The starting design was a 72-residue minibinder that laid its first and third helices against a largely helical surface of its target, an HTH arsR-type domain-containing protein.

Target sequence: MSALHPDLAQMSVDKVLAALGHPIRLAVVRTLAAHGETYCGAIDTGASPSTMTTHWRILRESGVTSQRLDGRRHYMSLRRDDLDALCPGLLDAVLAAPTGDLSR

Starting design: SKEEKRVIIKLRKILSKILKKRKKIREEGEASEEDERELRRLLREAREIVDKYEDAEDAQIQLQRWVIRLLS

Here is the predicted structure of the unmutated complex.
Amino acid sequence: MSALHPDLAQMSVDKVLAALGHPIRLAVVRTLAAHGETYCGAIDTGASPSTMTTHWRILRESGVTSQRLDGRRHYMSLRRDDLDALCPGLLDAVLAAPTGDLSR
Amino acid sequence: SKEEKRVIIKLRKILSKILKKRKKIREEGEASEEDERELRRLLREAREIVDKYEDAEDAQIQLQRWVIRLLS
């Protein structure tokens, strides 16, 4: 049981909106939407490892992502059903928004 | 800019109210006339604000703009 992932009842709309309000975190969300569950180390945003550790935590603690440990690797996925329950229409709108390519 | 950050905070508050209202309506299975009227008011207020910032490069404003438009 990970205390680092809020239950749906512990999630808040305000924290989700803040978590999605950064270009790096939006790029991570788009990657997860396109590829499904993805190993954290395979996601290349161009940011330093220490910066990414902060972004992984913000996404996880807001409830936008779920993180699973398998061996020594952490895999991330979107909590689509919980996001839709808390914020109806938000994730679909975020994924439809145009954005630049953040991968380099 | 400081102005864009103030707008982001304002829009986030409005969007939070919109999303909470949408959640309530979904949970109840249909919207009361009062809920529909308030939702329309919130969307109109937010849309008027975001239309002033269509060219903003800030990621939160872009997110808020597209969400407001798609939820309208």
């Amino acid at each position: 049981m990970s205390a680092l992932h809020p239950d749906l009842a512990q999630m808040s709309v305000d924290k989700v909106l803040a978590a999605l309000g950064h270009p790096i975190r939006l790029a991570v969300v788009r990657t997860l939407a396109a590829h499904g569950e993805t190993y954290c180390g395979a996601i290349d945003t161009g940011a330093s490892p220490s910066t990414m550790t902060t972004h992984w935590r913000i996404l996880r603690e807001s409830g936008v992502t779920s993180q699973r440990l398998d061996g020594r690797r952490h895999y991330m996925s979107l909590r689509r059903d919980d996001l839709d329950a808390l914020c109806p229409g938000l994730l679909d709108a975020v994924l439809a928004a145009p954005t630049g390519d953040l991968s380099r | 800019s400081k102005e864009e950050k103030r707008v982001i905070i304002k829009l986030r508050k409005i969007l939070s109210k919109i999303l909470k209202k949408r959640k309530k309506i979904r949970e109840e299975g249909e919207a009361s006339e009062e809920d529909e009227r308030e939702l329309r008011r919130l969307l109109r207020e937010a849309r008027e604000i975001v239309d002033k910032y269509e060219d903003a490069e800030d990621a939160q404003i872009q997110l808020q703009r597209w969400v407001i438009r798609l939820l309208s």

All structures and binding outcomes here were predictions drawn from modeled interfaces, not measurements.

On binder helix 1, Arg12, Leu15 and Leu19 gathered around target Leu17, while Ser16 and Lys20 made polar contacts with target Asp14. Farther along, Arg22, Lys23 and Arg26 met the target around Pro88. On binder helix 3, Gln60 touched target Gly21, and Leu63, Trp66, Val67, Leu70 and Leu71 covered the target from Gly89 to Pro98. Each variant was made from the incumbent, the best binder design so far, and compared with it.

Our calculations indicated that Leu15Ile strongly disfavored complex formation. Leu15 had rested against target Leu17, but the isoleucine variant could not be placed reliably on the target. Since the two side chains are isomers, shape was the likely issue: branching next to the backbone alters packing and suits a helix less well.

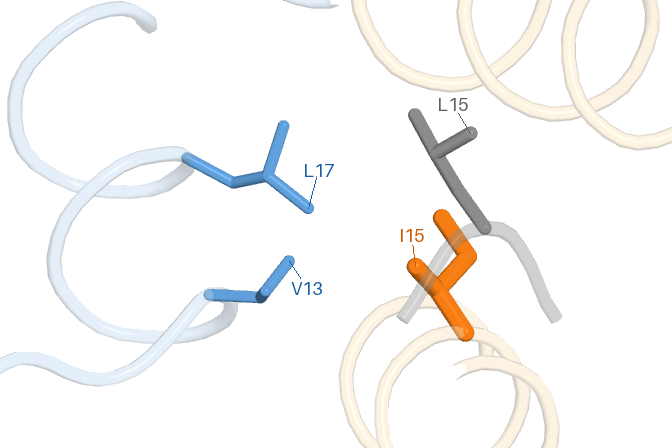
Leu15Ile beside target Val13 and Leu17, with the old side chain in gray, the new one in orange and target residues in blue. These views use one predicted model apiece and draw its polar contacts as dashes; some don't hold up in repeat predictions, and the text doesn't count them.

Leu71Asn: predicted binding deteriorated sharply versus the incumbent. Near the end of helix 3, leucine had covered target Gly89, where the lack of a side chain lets a nonpolar group approach the backbone. The variant had no dependable binding mode, perhaps because polar asparagine made a poor cover or frayed the helix.

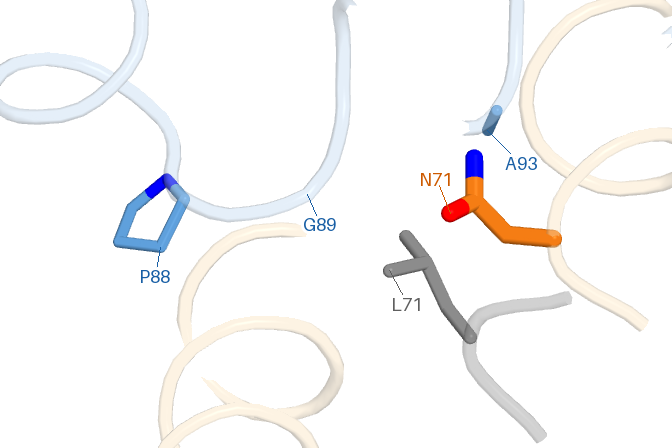
Leu71Asn near target Pro88, Gly89 and Ala93.

With Val67Met, the predicted affinity for the target fell steeply. Valine had nestled among target Leu90, Ala93 and Val94, whereas methionine left the binder's placement uncertain. The site seemed to call for a compact side chain as well as a hydrophobic one.

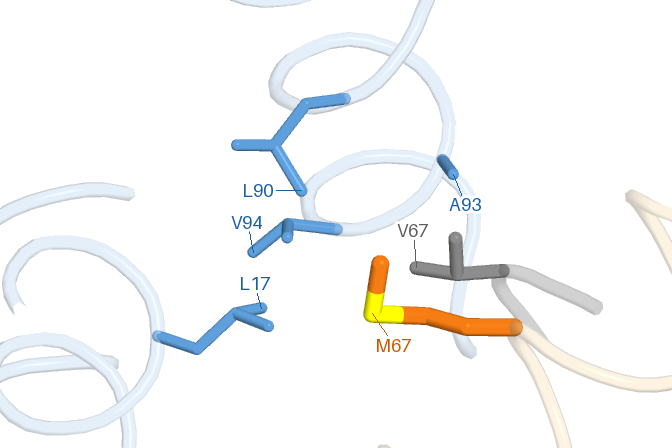
Val67Met among target Leu17, Leu90, Ala93 and Val94.

The calculations showed Ser16Thr/Lys23Tyr to be highly unfavorable for association. On helix 1, Ser16 had hydrogen-bonded to target Asp14, and Lys23 had lain against target Leu86 and Pro88. No trustworthy complex emerged, and the effects of the added methyl group and the aromatic ring could not be separated.

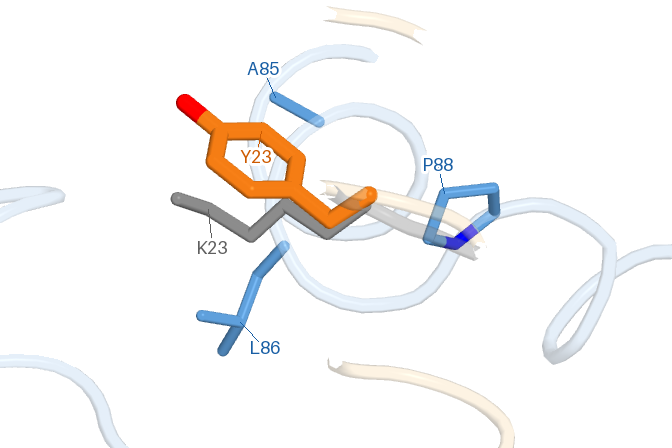
Lys23Tyr near target Ala85, Leu86 and Pro88, with the variant laid onto the earlier design's pose.

Leu19Gln: modeled binding was far weaker than the incumbent's. Leucine had occupied a hydrophobic patch formed by target Val13, Leu17, Cys87 and Leu90, and the variant found no convincing position. Burying an amide there would probably cost hydrogen bonds to water with little in return.

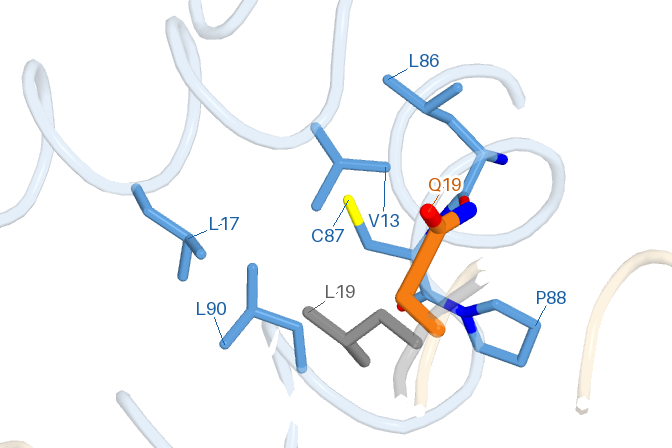
Leu19Gln, superimposed on the earlier pose, with target Val13, Leu17, Leu86, Cys87, Pro88 and Leu90.

With Lys21Ile/Gln60Leu, the expected affinity dropped a long way. Lys21 on helix 1 had made no consistent target contact, while Gln60 had touched target Gly21. Both substitutions traded polar groups for hydrocarbon, but the resulting complex was too uncertain to reveal which mattered.

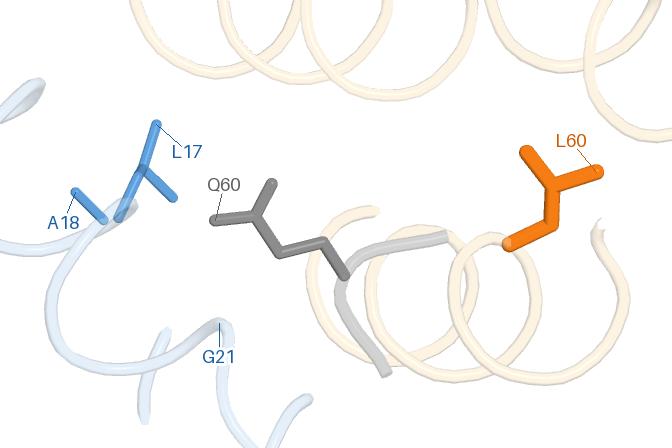
Gln60Leu, overlaid on the earlier pose, near target Leu17, Ala18 and Gly21.

Our calculations indicated that Trp66Lys greatly hindered complex formation. The indole ring had packed against target Ala97 and Pro98, and with lysine no clear docking arrangement remained. Aromatic faces pair well with proline rings, a fit that a flexible, charged chain presumably could not reproduce.

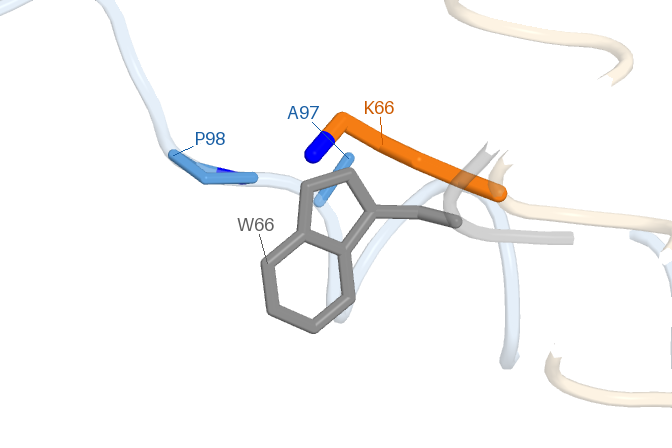
Trp66Lys beside target Ala97 and Pro98.

Lys23Arg/Trp66Lys: computed binding deteriorated severely. Arginine kept a positive charge at the position that had faced target Leu86 and Pro88, but the indole was again missing and the binder's orientation unresolved. Trp66Lys alone had been similarly damaging, so the pair said little about arginine.

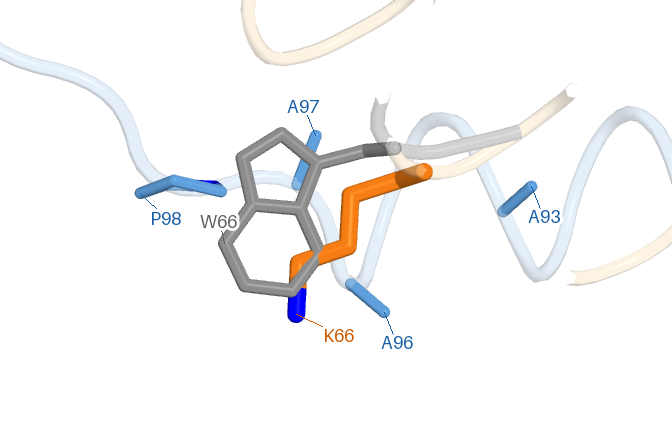
Trp66Lys in the double variant, with target Ala93, Ala96, Ala97 and Pro98.

With Trp66Leu, the predicted affinity fell far below the incumbent's. Leucine preserved the nonpolar character of the side chain that had met target Ala97 and Pro98, yet gave no reliable complex. The breadth of the ring apparently mattered too.

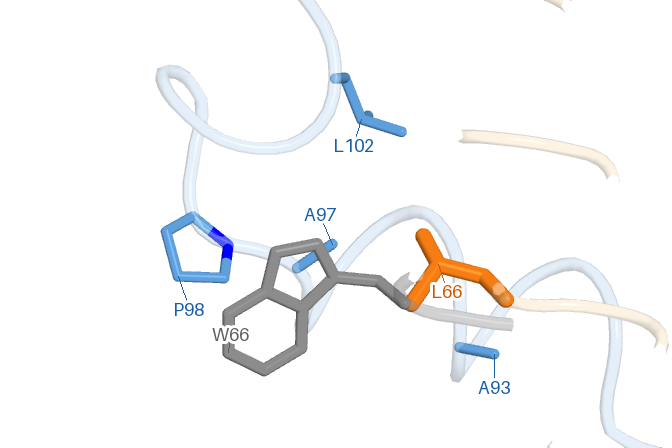
Trp66Leu near target Ala93, Ala97, Pro98 and Leu102.

According to the calculations, Leu70Tyr favored complex formation. Leucine had touched only target Ala93, whereas tyrosine also reached Asp92 and Ala96. A long ring with a polar tip plausibly suited this mix of small nonpolar and acidic residues.

Elsewhere, binder Gln60 and Trp66 gained hydrogen bonds to the backbone of target Leu17 and Ala93, respectively, and Arg12 met target Asp14. Binder Leu19 lost contact with target Val13 and Leu17, as did Lys20 with Val13. This variant replaced the starting design as the incumbent.

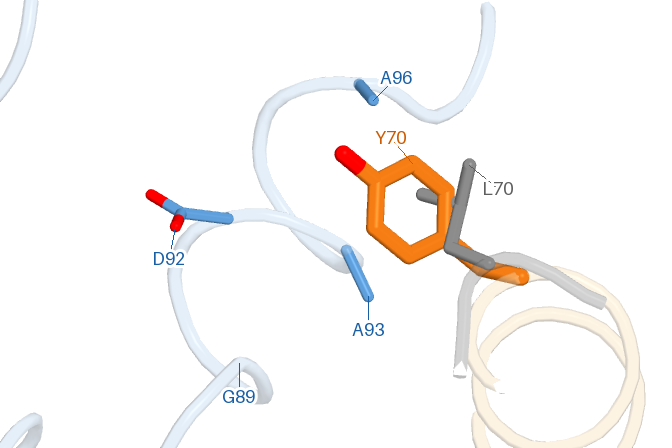
Leu70Tyr with target Gly89, Asp92, Ala93 and Ala96.

Ile61Phe: predicted binding improved over the incumbent. Neither side chain at this helix 3 position made steady contact with the target, so any effect was probably indirect, perhaps through the binder's own packing. Binder Leu19 regained target Val13 and Leu17, and Lys20 regained Val13, while packing lapsed between Leu19 and target Cys87, Arg22 and target Pro88, and Leu71 and target Gly89. This exchange did not clearly explain the gain. Phe61 was carried forward with Tyr70.

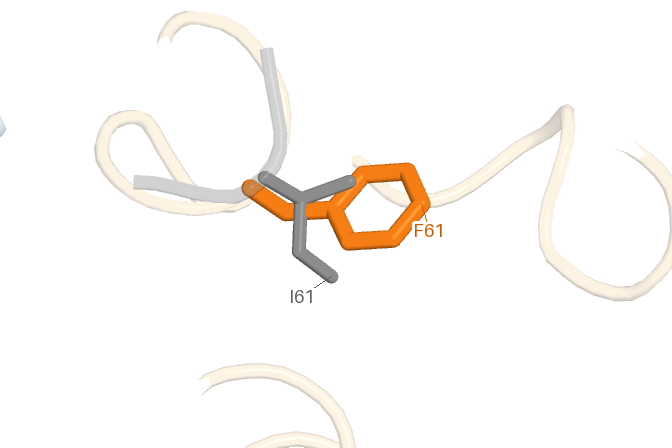
Ile61Phe, with no target residue close enough to be drawn.

With Lys23Tyr, the modeled affinity fell. In the incumbent, lysine ran along target Ala85, Leu86 and Pro88, but tyrosine reached only Ala85 and Pro88. The rigid ring may have followed this helix end less well, and added contacts from binder Leu19 to target Cys87 and from Trp66 to target Leu102 did not compensate.

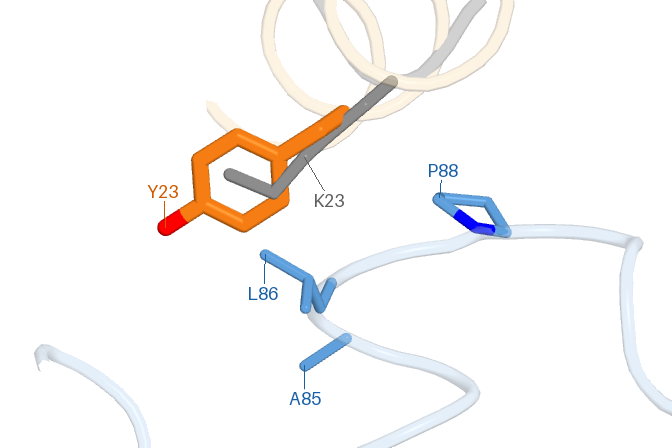
Lys23Tyr beside target Ala85, Leu86 and Pro88.

Our calculations indicated that Leu15Val weighed heavily against association. Valine still touched target Leu17, but on helix 3, Leu63 lost target Leu26 and Val67 lost target Ala93, although Gln62 gained a hydrogen bond to the backbone of target Asp101. Together with Leu15Ile, this suggested that β-branching at position 15 disturbed the way the binder seated.

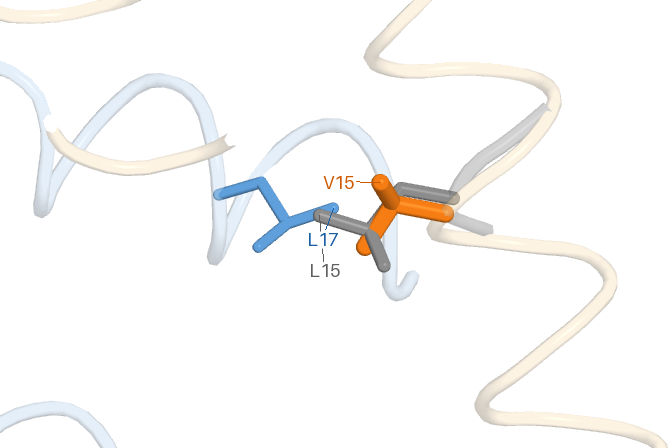
Leu15Val beside target Leu17.

Lys23Val/Ala59Leu: predicted binding declined versus the incumbent. Valine kept target Pro88 but gave up Ala85 and Leu86. On helix 3, Leu59 packed against target Gly21, His22 and Pro23, which alanine had only grazed, and also reached Leu102. Meanwhile, binder Leu19 traded target Leu17 and Leu90 for Cys87 and Pro88. Either the shortened side chain or the enlarged one could have shifted the fit.

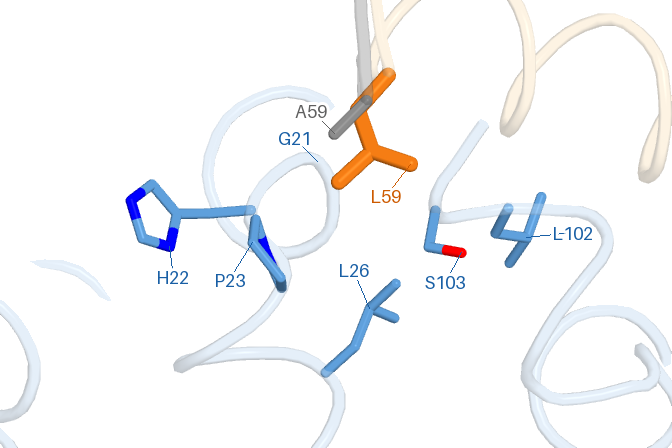
Ala59Leu with target Gly21, His22, Pro23, Leu26, Leu102 and Ser103.

With Tyr70Ile, the computed affinity dropped sharply. Isoleucine lost target Asp92 and Ala96 and, like the original leucine, touched only Ala93; binder Leu63 also parted from target Leu26. This supported the inference that tyrosine's reach along the target helix was valuable.

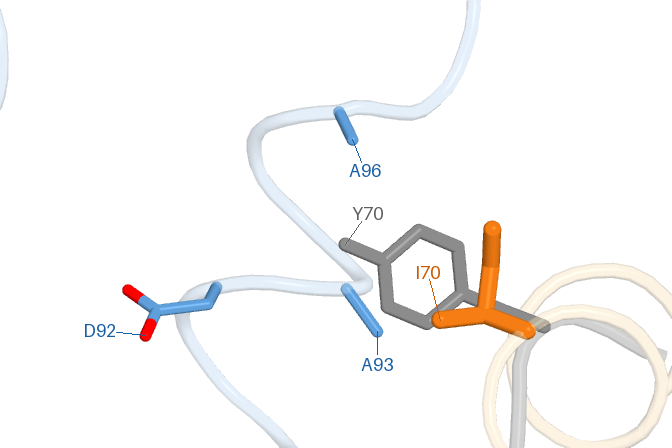
Tyr70Ile with target Asp92, Ala93 and Ala96.

The calculations indicated that Arg12Asn disfavored complex formation. Arginine had packed against target Asp14 and Leu17 and formed a salt bridge with the aspartate. Short, neutral asparagine merely brushed Leu17, so the loss of both charge and reach was a likely cause. Binder Gln60 also lost its backbone hydrogen bond, and Leu63 its contact with target Gly21.

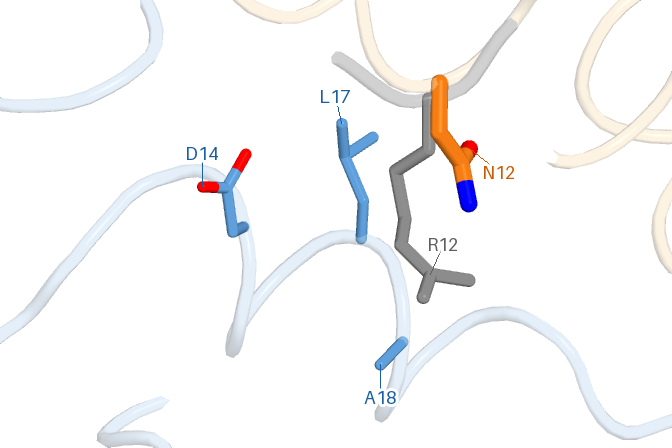
Arg12Asn near target Asp14, Leu17 and Ala18.

Arg12Pro: modeled binding weakened relative to the incumbent. Proline only skimmed target Asp14 and Leu17, the salt bridge disappeared, and the same Gln60 and Leu63 contacts were lost. Proline can also disrupt a helix, but the similar result with asparagine suggested that losing arginine was explanation enough.

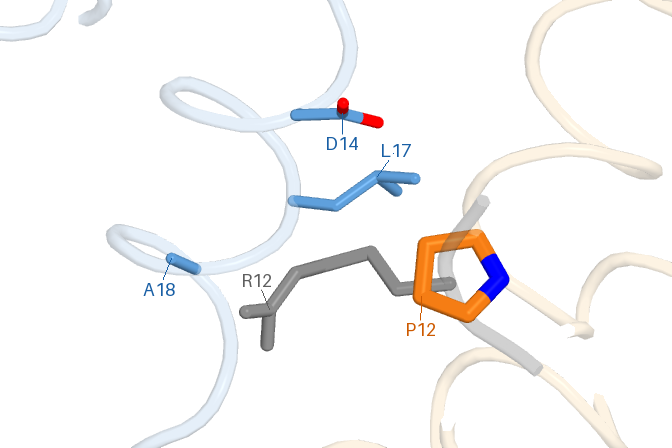
Arg12Pro near target Asp14, Leu17 and Ala18.

With Arg12Leu/Trp66Val, the predicted affinity fell steeply. Leu12 retained target Leu17 but could not pair with Asp14. Val66 touched target Ala97 and Leu102, giving up tryptophan's packing on Ala96 and Pro98 and its hydrogen bond to the Ala93 backbone. Both positions had been sensitive on their own, so both substitutions may have contributed.

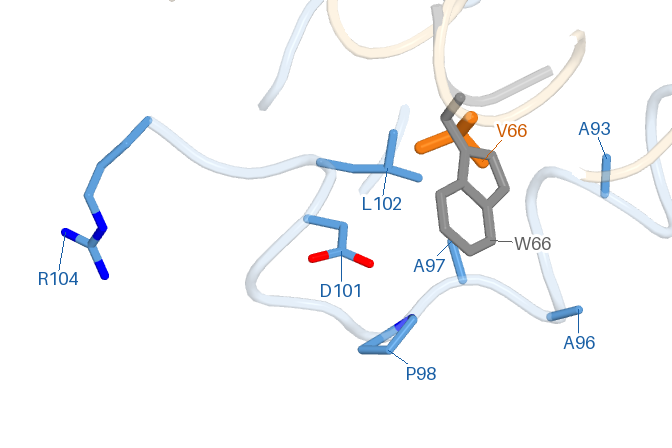
Trp66Val with target Ala93, Ala96, Ala97, Pro98, Asp101, Leu102 and Arg104.

Our calculations indicated that Lys23Arg/Ala56Ile favored complex formation. Arginine no longer packed on target Ala85, but it kept Leu86 and Pro88 and added a hydrogen bond to the Leu86 backbone. Carbonyls exposed at a helix end are natural partners for a guanidinium group. Position 56, in a binder loop, had no steady target contact before or after, yet an indirect effect remained possible, and neither substitution could take sole credit.

Binder Ala59 also gained contact with target Pro23. The Gln60 hydrogen bond and the contact between Leu63 and target Gly21 were lost, suggesting that neither was essential. The variant became the incumbent.

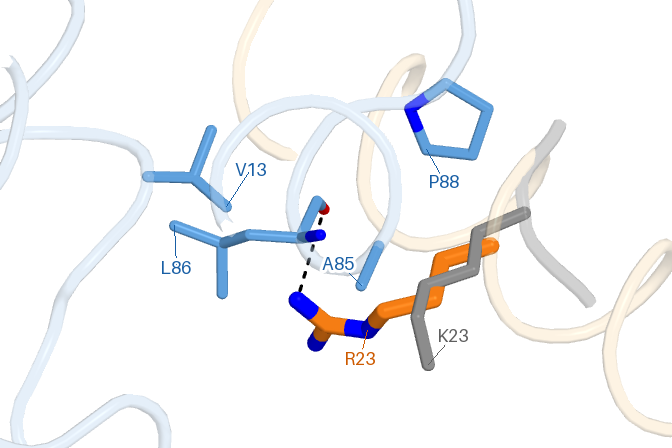
Lys23Arg with target Val13, Ala85, Leu86 and Pro88.

The best design overall thus carried Lys23Arg/Ala56Ile/Ile61Phe/Leu70Tyr. Its predicted binding was far better than that of the start, and its interface was modeled with confidence.

Final design: SKEEKRVIIKLRKILSKILKKRRKIREEGEASEEDERELRRLLREAREIVDKYEDIEDAQFQLQRWVIRYLS

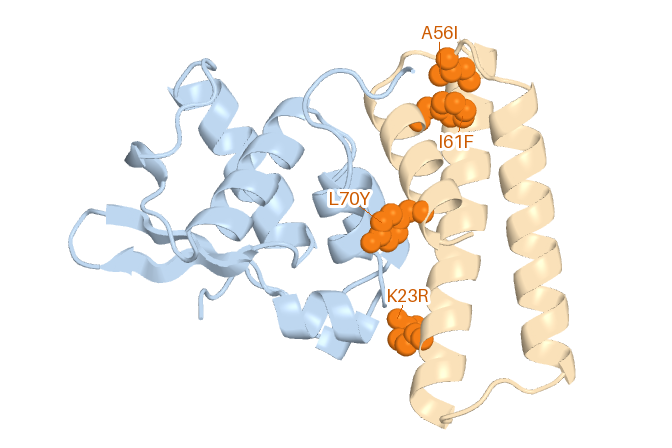
The final complex, with the target in pale blue, the binder in pale orange and the side chains that differ from the start as orange spheres.

For this target, the predictions favored a closely fitted hydrophobic center bordered by polar contacts. On binder helix 1, that meant leucine at position 15 against target Leu17 and leucine at 19 in the adjoining nonpolar patch. Long, basic side chains flanked them: arginine at 12 to pair with target Asp14, and lysine or arginine at 23 to reach target Leu86 and Pro88, where binder Arg22 and Arg26 also hydrogen-bonded to the nearby backbone.

On helix 3, the predictions favored compact valine at 67 against target Leu90 and Ala93, leucine at 71 over target Gly89, tryptophan at 66 against target Ala96 to Pro98, and tyrosine at 70 across target Asp92, Ala93 and Ala96. Phenylalanine at 61 helped without steadily touching the target. The changes to avoid were β-branching at 15, polar amides at 19 or 71, methionine at 67, tyrosine at 23, and loss of the arginine at 12 or the rings at 66 and 70. Even swaps of one hydrophobic residue for another could carry a large predicted cost, so shape appeared to count as much as polarity.